# Side-chain swaps in a minibinder against ribonuclease VapC

The target is ribonuclease VapC from a Betaproteobacteria bacterium.

Target sequence: MVIYADTNVLLSLFCPDSLSAAAAAWYENASEPVCISPWTVMEFRSNMGLRVRKGLLPRGKSMAVMRQFDSATIANFHLLAPAHEHFIRAGEWLAKPECALRSADALHLAIAFGHGCKQFVSFDLALGAAAKKLGLPVVGLKA

Starting binder sequence: MKAAKALVKILKDFVKNDGSEFDLIRGVYRLIVKFAEENGIKSKKLILKAAERAFAKLAELLLEEDEEEFIEDQEDSFENILEDFKEAAEKQ

Predicted complex (target, then binder):
Amino acid sequence: MVIYADTNVLLSLFCPDSLSAAAAAWYENASEPVCISPWTVMEFRSNMGLRVRKGLLPRGKSMAVMRQFDSATIANFHLLAPAHEHFIRAGEWLAKPECALRSADALHLAIAFGHGCKQFVSFDLALGAAAKKLGLPVVGLKA
Amino acid sequence: MKAAKALVKILKDFVKNDGSEFDLIRGVYRLIVKFAEENGIKSKKLILKAAERAFAKLAELLLEEDEEEFIEDQEDSFENILEDFKEAAEKQ
Repeated sequence: MVIYADTNVLLSLFCPDSLSAAAAAWYENASEPVCISPWTVMEFRSNMGLRVRKGLLPRGKSMAVMRQFDSATIANFHLLAPAHEHFIRAGEWLAKPECALRSADALHLAIAFGHGCKQFVSFDLALGAAAKKLGLPVVGLKA
Repeated sequence: MKAAKALVKILKDFVKNDGSEFDLIRGVYRLIVKFAEENGIKSKKLILKAAERAFAKLAELLLEEDEEEFIEDQEDSFENILEDFKEAAEKQ
């Protein structure tokens, strides 16, 4: 089954935290290569920068984690290219007044399902609830 | 305890080899699953709770600039985590 992982799952796979157990359990049992996108890479790097600015992670450790993530992007993940159609589709969802998705999350979902992923995996419960209303198969990982 | 020493060894190898956090997280999880199997523990909830405690310790270590000083103390911490895990499983 082709699965797209939200950025928050990857952060827990590369930065030990309270959600790392659930992320590791999920990843170790995945039978197919996990998909991400260039959008994922941008969000990962943004989060690393934020952690350094907030004093939550030393700069040297952040740089090491980003190098490991870059290596894993080549060796362990499938990188899915965004297309114009994905931005249009995400925009259509976001234009609906009842849609509670953030723009970043809508774009992740559009890339994943536009490429034919069968599942989207995330820790974000609000994302899961909003995606369910759109009929998208999102799996929530619980701590 | 063999499992606690194995967890410390993974940490020492991580520091010595300038290792990958990705590999470290997966390796720690695998050791906890192995410990559960060796002790006949099948509860996924208890396995995850033990892993969560172990990863909280790892998060502390990754904030330290001199990780070597903290590794010496981690065998007892991991031993406590694994003993608590085993005790919780015995009550079920």

Every structure and effect on binding described here is a computed estimate, and none has been measured.

## Central contacts of helices 2 and 3

The starting binder is the template, the best design so far, on which each swap is made. Its R26, in helix 2, packs against target Y27 and E28 and forms a salt bridge with E28. What does R26N do?

Result: Predicted affinity decreases sharply, and the model finds no reliable placement for the binder. Asparagine is short and neutral, so it probably replaces neither arginine's charge pairing nor the packing of its long stem.

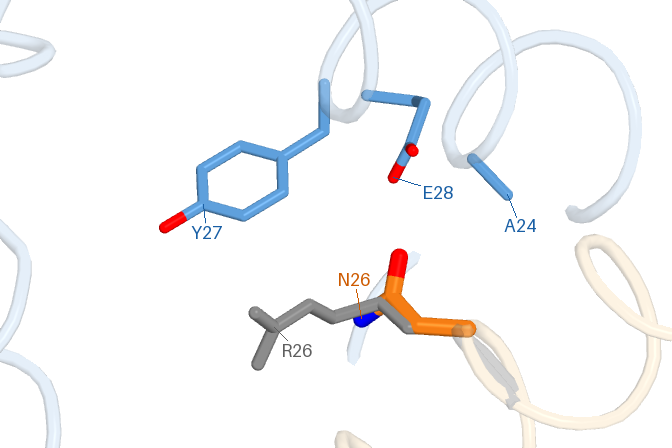
R26N near target A24, Y27 and E28, with the old side chain in gray, the new one in orange and target residues in blue. Only one of the repeated predictions is pictured each time, with dashes for its possible hydrogen bonds; a bond that most other predictions lack is treated as absent in the text.

Binder F55, in helix 3, rests on target S20 and A21. How does F55M fare?

Result: The swap is predicted to improve binding greatly, and this variant becomes the template. Methionine touches the same residues, while hydrogen bonding to target Q68 passes from binder S20 to binder E21. A slimmer side chain may let the helix settle better against this surface of small residues.

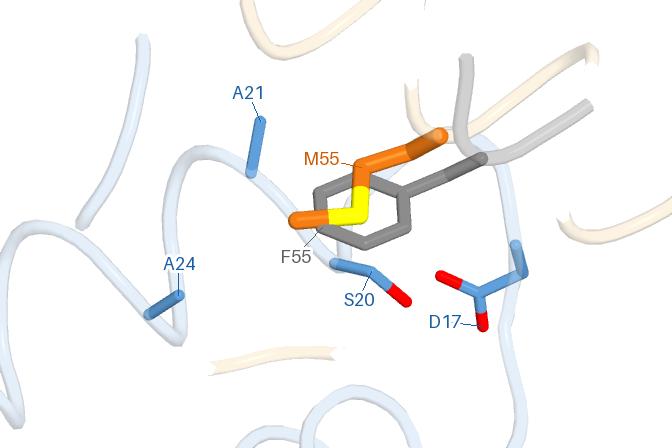
F55M beside target D17, S20, A21 and A24.

Binder I25, in helix 2, lies against target L13, F14 and P16. What follows from the polar swap I25Q?

Result: The variant is less likely to bind, by the model. Glutamine keeps P16 and hydrogen-bonds to target S20 and the backbone of S12 and L13, but no longer packs on L13 or F14. Binder Y29 gains a hydrogen bond to target N29, while binder E21, Y29 and L58 lose contacts with target Q68, A24 and P16, respectively. The new polar bonds apparently do not repay the lost hydrophobic fit.

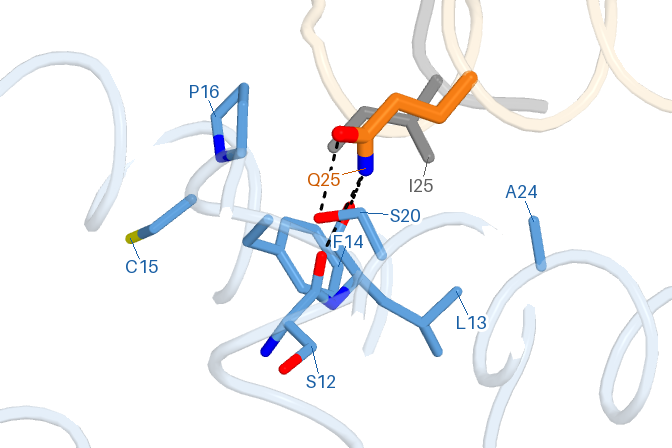
I25Q among target S12, L13, F14, P16 and S20.

## Helix 3 opposite target A21

Binder E52 packs against target A21. What happens with E52Y?

Result: Binding is predicted to be strongly impaired. Tyrosine contacts target S18 instead of A21, and the salt bridge from binder E67 to target K61 disappears. The bulky ring may shift the binder enough to disturb that distant pair.

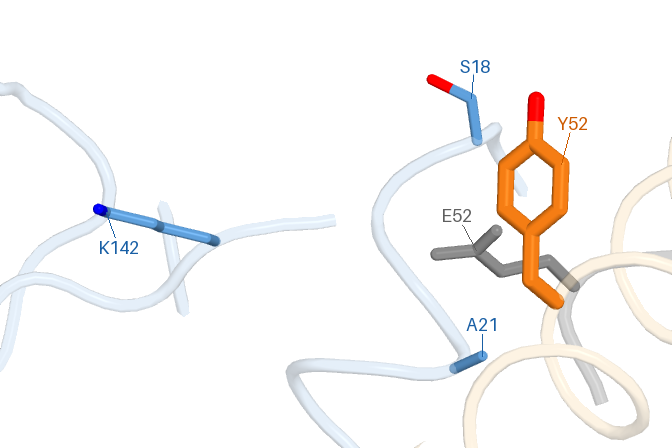
E52Y with target S18, A21 and K142.

Binder A51 only grazes target A21. What is the effect of a longer side chain, A51M?

Result: Predicted affinity decreases steeply, although methionine does pack against A21. The gap may be too narrow for it, so that the added contact holds the helices apart.

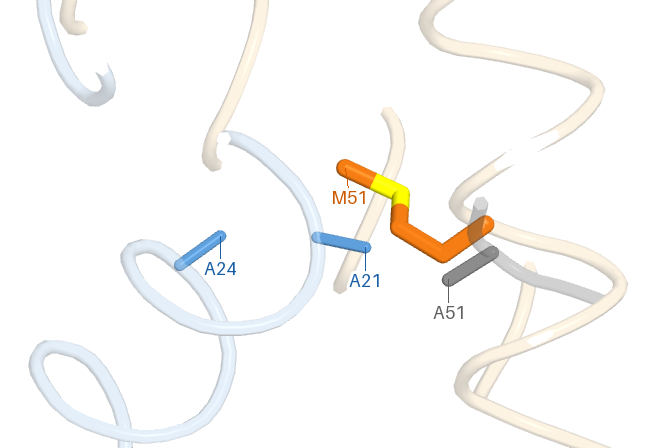
A51M facing target A21 and A24.

Binder L48, a turn earlier in the helix, also sits on target A21. How does L48F compare?

Result: By the model, this variant is much less likely to bind. Phenylalanine packs on target A25 instead of A21, and binder S20 regains its hydrogen bond to target Q68. The ring probably cannot occupy leucine's place against A21.

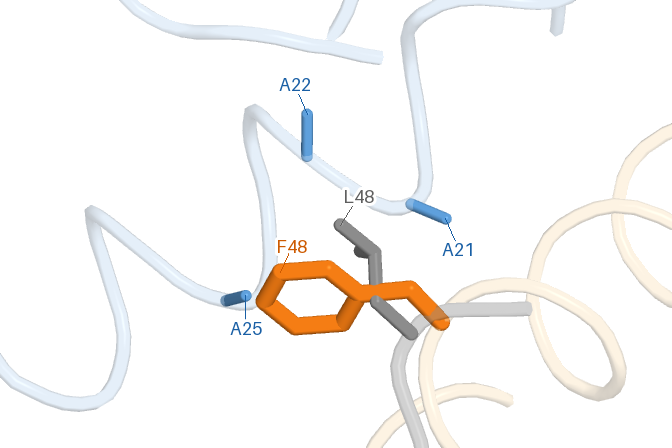
L48F near target A21, A22 and A25.

## The target surface from L13 to E28

The template still has I25 against target L13, F14 and P16. Does the isomer swap I25L make a difference?

Result: It is predicted to impair binding. Leucine touches target L13, P16 and S20 but misses F14. Binder E21 also loses its hydrogen bonds to target Q68, and binder F22 its contact with target A72. Both leucine and glutamine give up F14, which suggests that isoleucine's shape matters as well as its hydrophobicity.

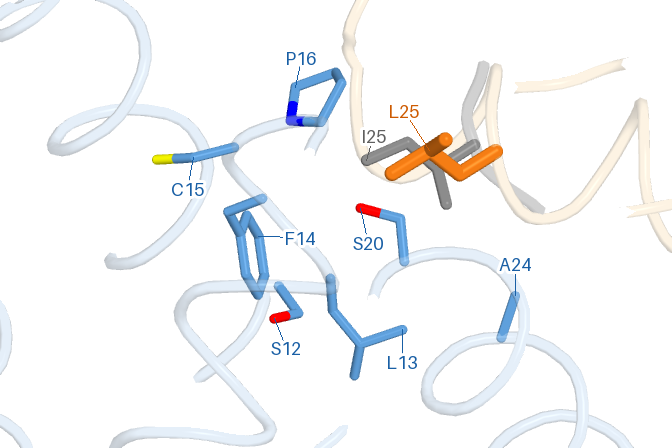
I25L among target L13, F14, P16 and S20.

What does an aromatic ring, A51Y, do where binder alanine just brushes target A21?

Result: Predicted affinity decreases drastically, and no dependable binding pose emerges. As with methionine, crowding is the likely cause.

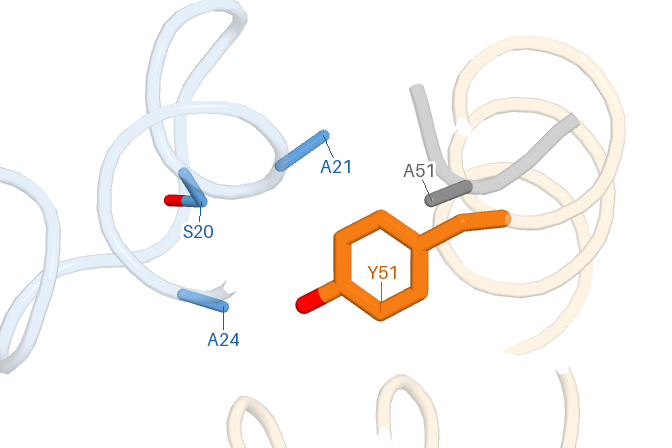
A51Y beside target S20, A21 and A24.

And how does A51V, a smaller addition at that same light contact with target A21, fare?

Result: The variant is less likely to bind, by the model, though the penalty is milder than for methionine or tyrosine. Valine packs on A21, yet even its extra methyl groups seem to be too much. Its lower helix propensity than alanine may add to the cost.

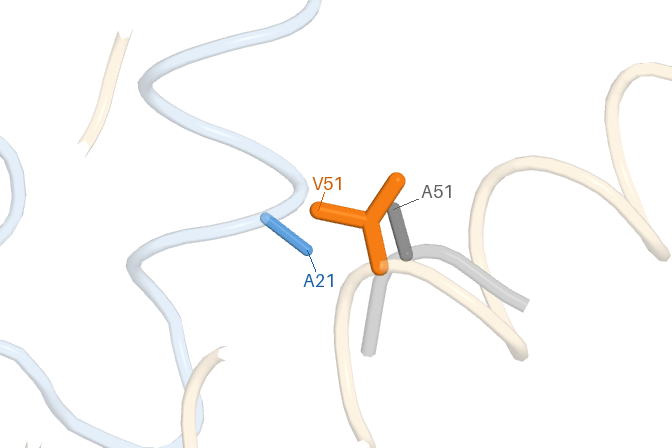
A51V opposite target A21.

Binder Y29, in helix 2, spreads across target A24, A25 and E28. What comes of Y29I?

Result: The swap is predicted to impair binding severely, and the model cannot place the binder with confidence. Isoleucine is hydrophobic but compact, and presumably cannot cover the surface that tyrosine's flat ring spans.

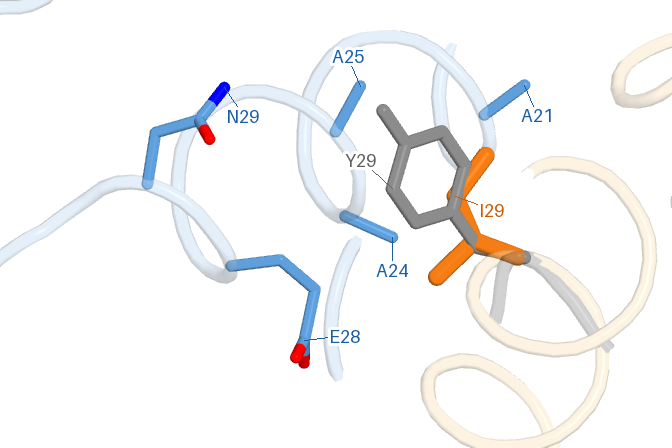
Y29I near target A24, A25, E28 and N29.

Binder M55 packs on target S20 and A21. What changes with the branched side chain of M55I?

Result: Predicted affinity is essentially unchanged, and the template keeps methionine. Isoleucine holds both contacts and adds target P16, which binder L58 stops touching. Since both residues do well here, the earlier gain probably comes from shedding the aromatic ring more than from anything unique to methionine.

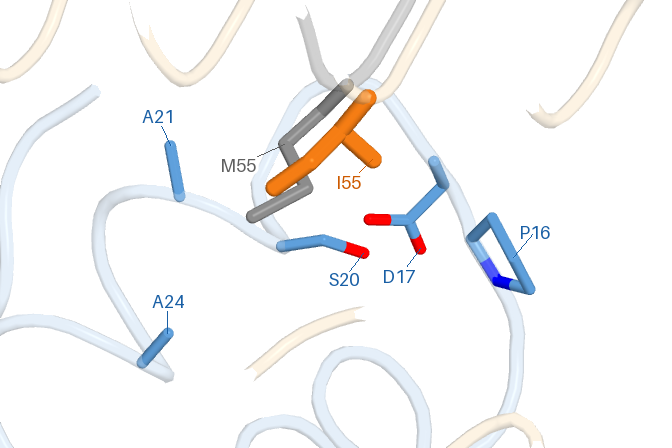
M55I with target P16, S20, A21 and A24.

## The ends of helix 3 and the neighbouring helices

Binder L62, late in helix 3, touches target P16. What is the effect of L62M?

Result: Predicted affinity increases, and the template now carries F55M/L62M. Methionine keeps P16 and extends to target L57 and K61, although binder F22 loses touch with target A72. The longer, flexible chain seems to bridge nonpolar surfaces that leucine cannot span, possibly including the stem of the lysine.

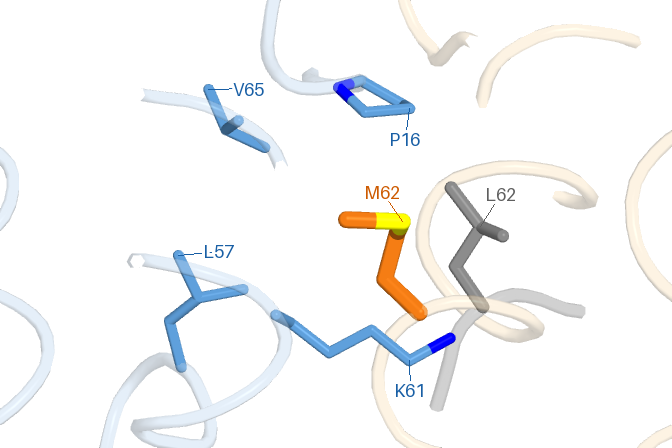
L62M among target P16, L57, K61 and V65.

In this template, binder L48 packs against both target A21 and A22. How does L48F fare in the new setting?

Result: It is predicted to impair binding again, though less heavily. The ring once more moves to target A25. Binder F22 gains target N76, and the backbones of binder L61 and M62 hydrogen-bond to target K61, but packing is lost between binder I25 and target S20 and between binder M62 and target K61. The repeated shift suggests that leucine fits the A21 site better.

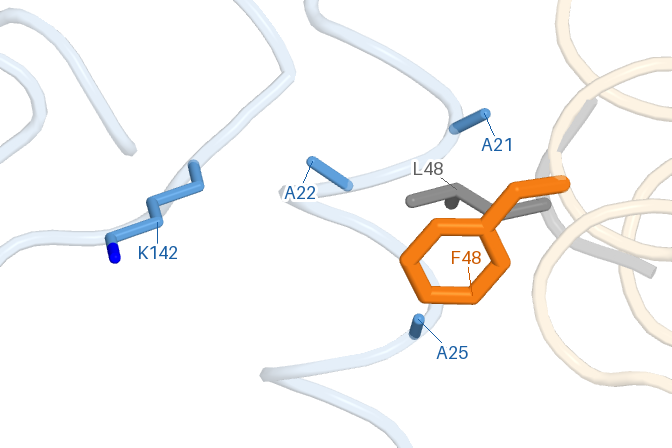
L48F beside target A21, A22, A25 and K142.

Binder Y29 still covers target A24, A25 and E28. What does the charged swap Y29E do?

Result: The variant is far less likely to bind, by the model, and has no trustworthy pose. Like isoleucine, glutamate lacks the broad ring, which is probably the shared problem. Its negative charge may also repel target E28.

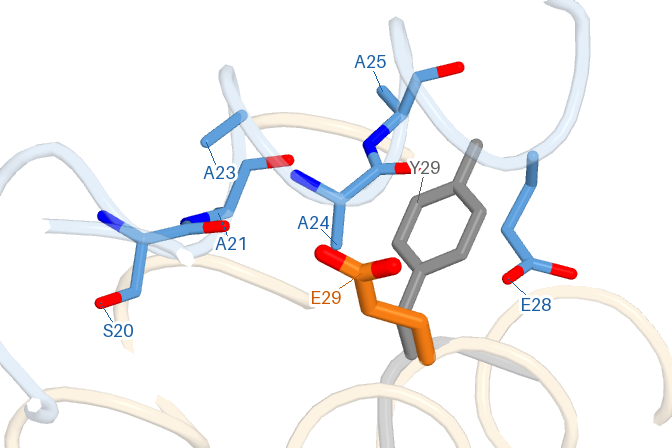
Y29E, overlaid on the template's pose, near target A21, A24, A25 and E28.

Binder E72, in helix 4, makes no consistent contact with the target. Does shortening it with E72D matter?

Result: Predicted binding stays about level, and the swap is not kept. Aspartate also has no lasting contact, as might be expected for a conservative swap away from the interface.

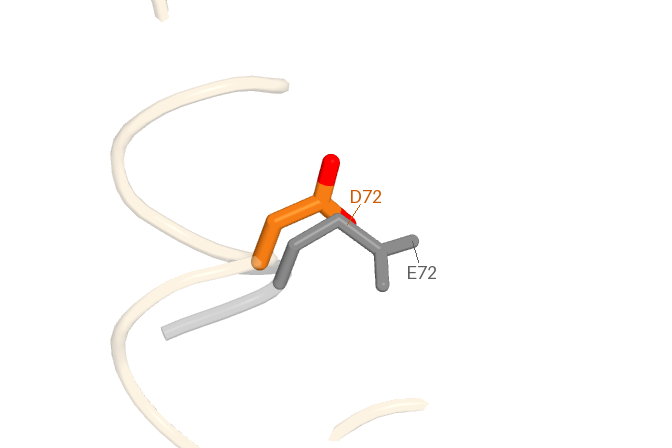
E72D, with no target residue close enough to be drawn.

Binder L63, in helix 3, skims the target loop of L56, L57 and P58. What happens with the larger L63F?

Result: The variant is about as likely to bind as the template, by the model, so leucine stays. Phenylalanine packs against that loop, and binder F22 picks up target N76. The contacts do not explain why this added packing brings no predicted benefit.

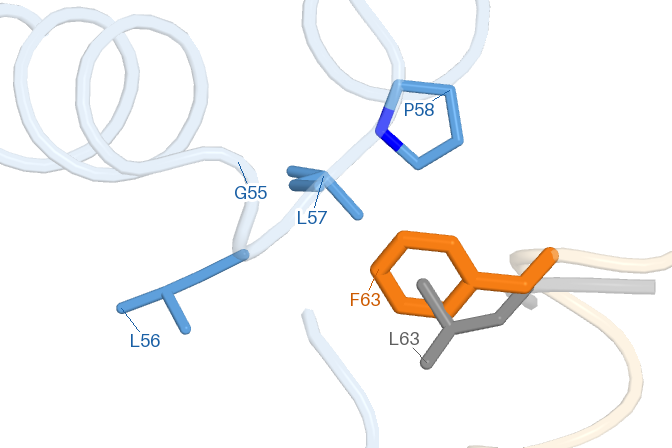
L63F against target G55, L56, L57 and P58.

## The start of helix 2 and its preceding loop

In the current template, binder E21 packs against target V65 at the start of helix 2. How does E21T fare?

Result: The swap is predicted to improve binding and joins the template. Threonine hydrogen-bonds to the backbone of target F14, and to target Q68 through both its side chain and its backbone. The backbone of binder M62 gains a hydrogen bond to target K61, while binder I25 loses contact with target C15. A short, neutral side chain with a hydroxyl probably suits these nearby polar groups better than a long, charged one.

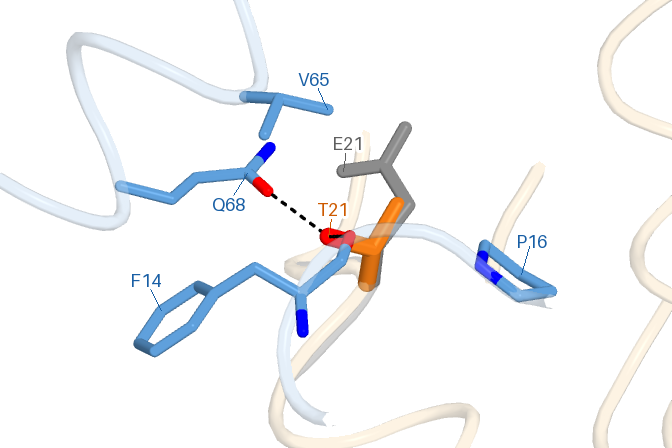
E21T with target F14, P16, V65 and Q68.

Binder G19, in the loop before helix 2, hydrogen-bonds through its backbone to target Q68. What does G19L do?

Result: Predicted affinity hardly moves, and the template keeps glycine. Leucine makes no persistent target contact. Binder I25 regains target C15, and binder L48 loses target A22. The glycine's hydrogen bond appears dispensable, perhaps because binder T21 also engages Q68.

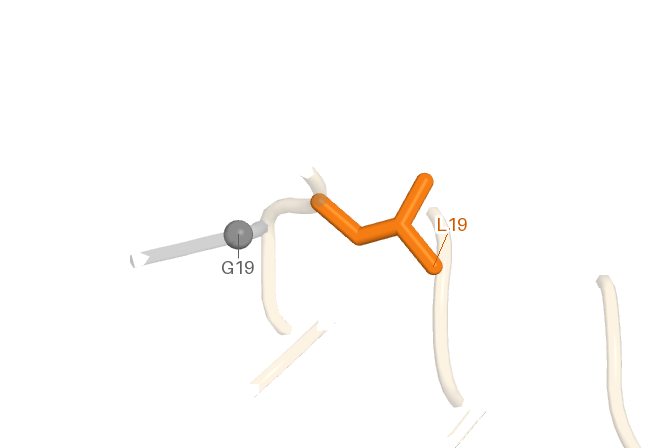
G19L, with no target residue near enough to appear.

## What this target wants from a binder

The best design overall is E21T/F55M/L62M. It has a confidently modelled interface and is predicted to bind much better than the starting binder.

Final binder sequence: MKAAKALVKILKDFVKNDGSTFDLIRGVYRLIVKFAEENGIKSKKLILKAAERAMAKLAELMLEEDEEEFIEDQEDSFENILEDFKEAAEKQ

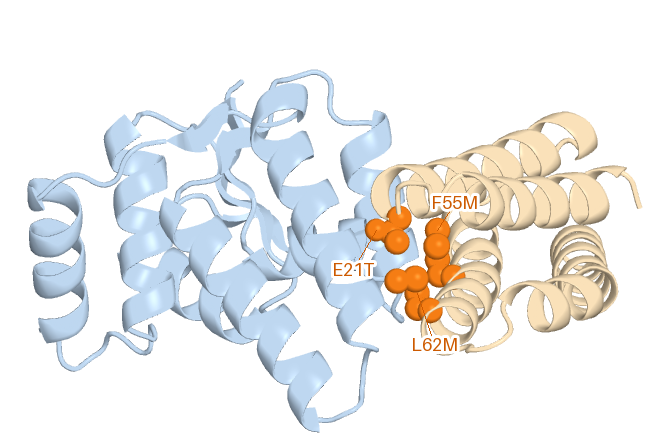
The whole final complex, with the target in pale blue, the binder in pale orange and the side chains that differ from the start as orange spheres.

On binder helix 2, the predictions favor threonine at 21 to hydrogen-bond with target F14 and Q68, and isoleucine at 25 to fit against target L13, F14 and P16. They also favor arginine at 26, paired with target E28, and the broad ring of tyrosine at 29 over target A24, A25 and E28. Binder F22 packs on target L13, F14, Y27 and N76, and binder R30 and E67 form salt bridges with target E28 and K61, respectively, but no variant tests these positions.

On binder helix 3, the predictions favor modest side chains around target A21: leucine at 48, alanine at 51, glutamate over tyrosine at 52, and methionine or isoleucine at 55. At 62 they favor methionine, which reaches from target P16 to L57 and K61. The swaps tried at binder 19, 63 and 72 make little predicted difference.

The predictions argue against aromatic rings at binder 48, 51, 52 and 55, against enlarging A51, and against giving up I25, R26 or Y29. Added contacts alone are a poor guide, since this target appears to reward side chains that fit without displacing the packing around them.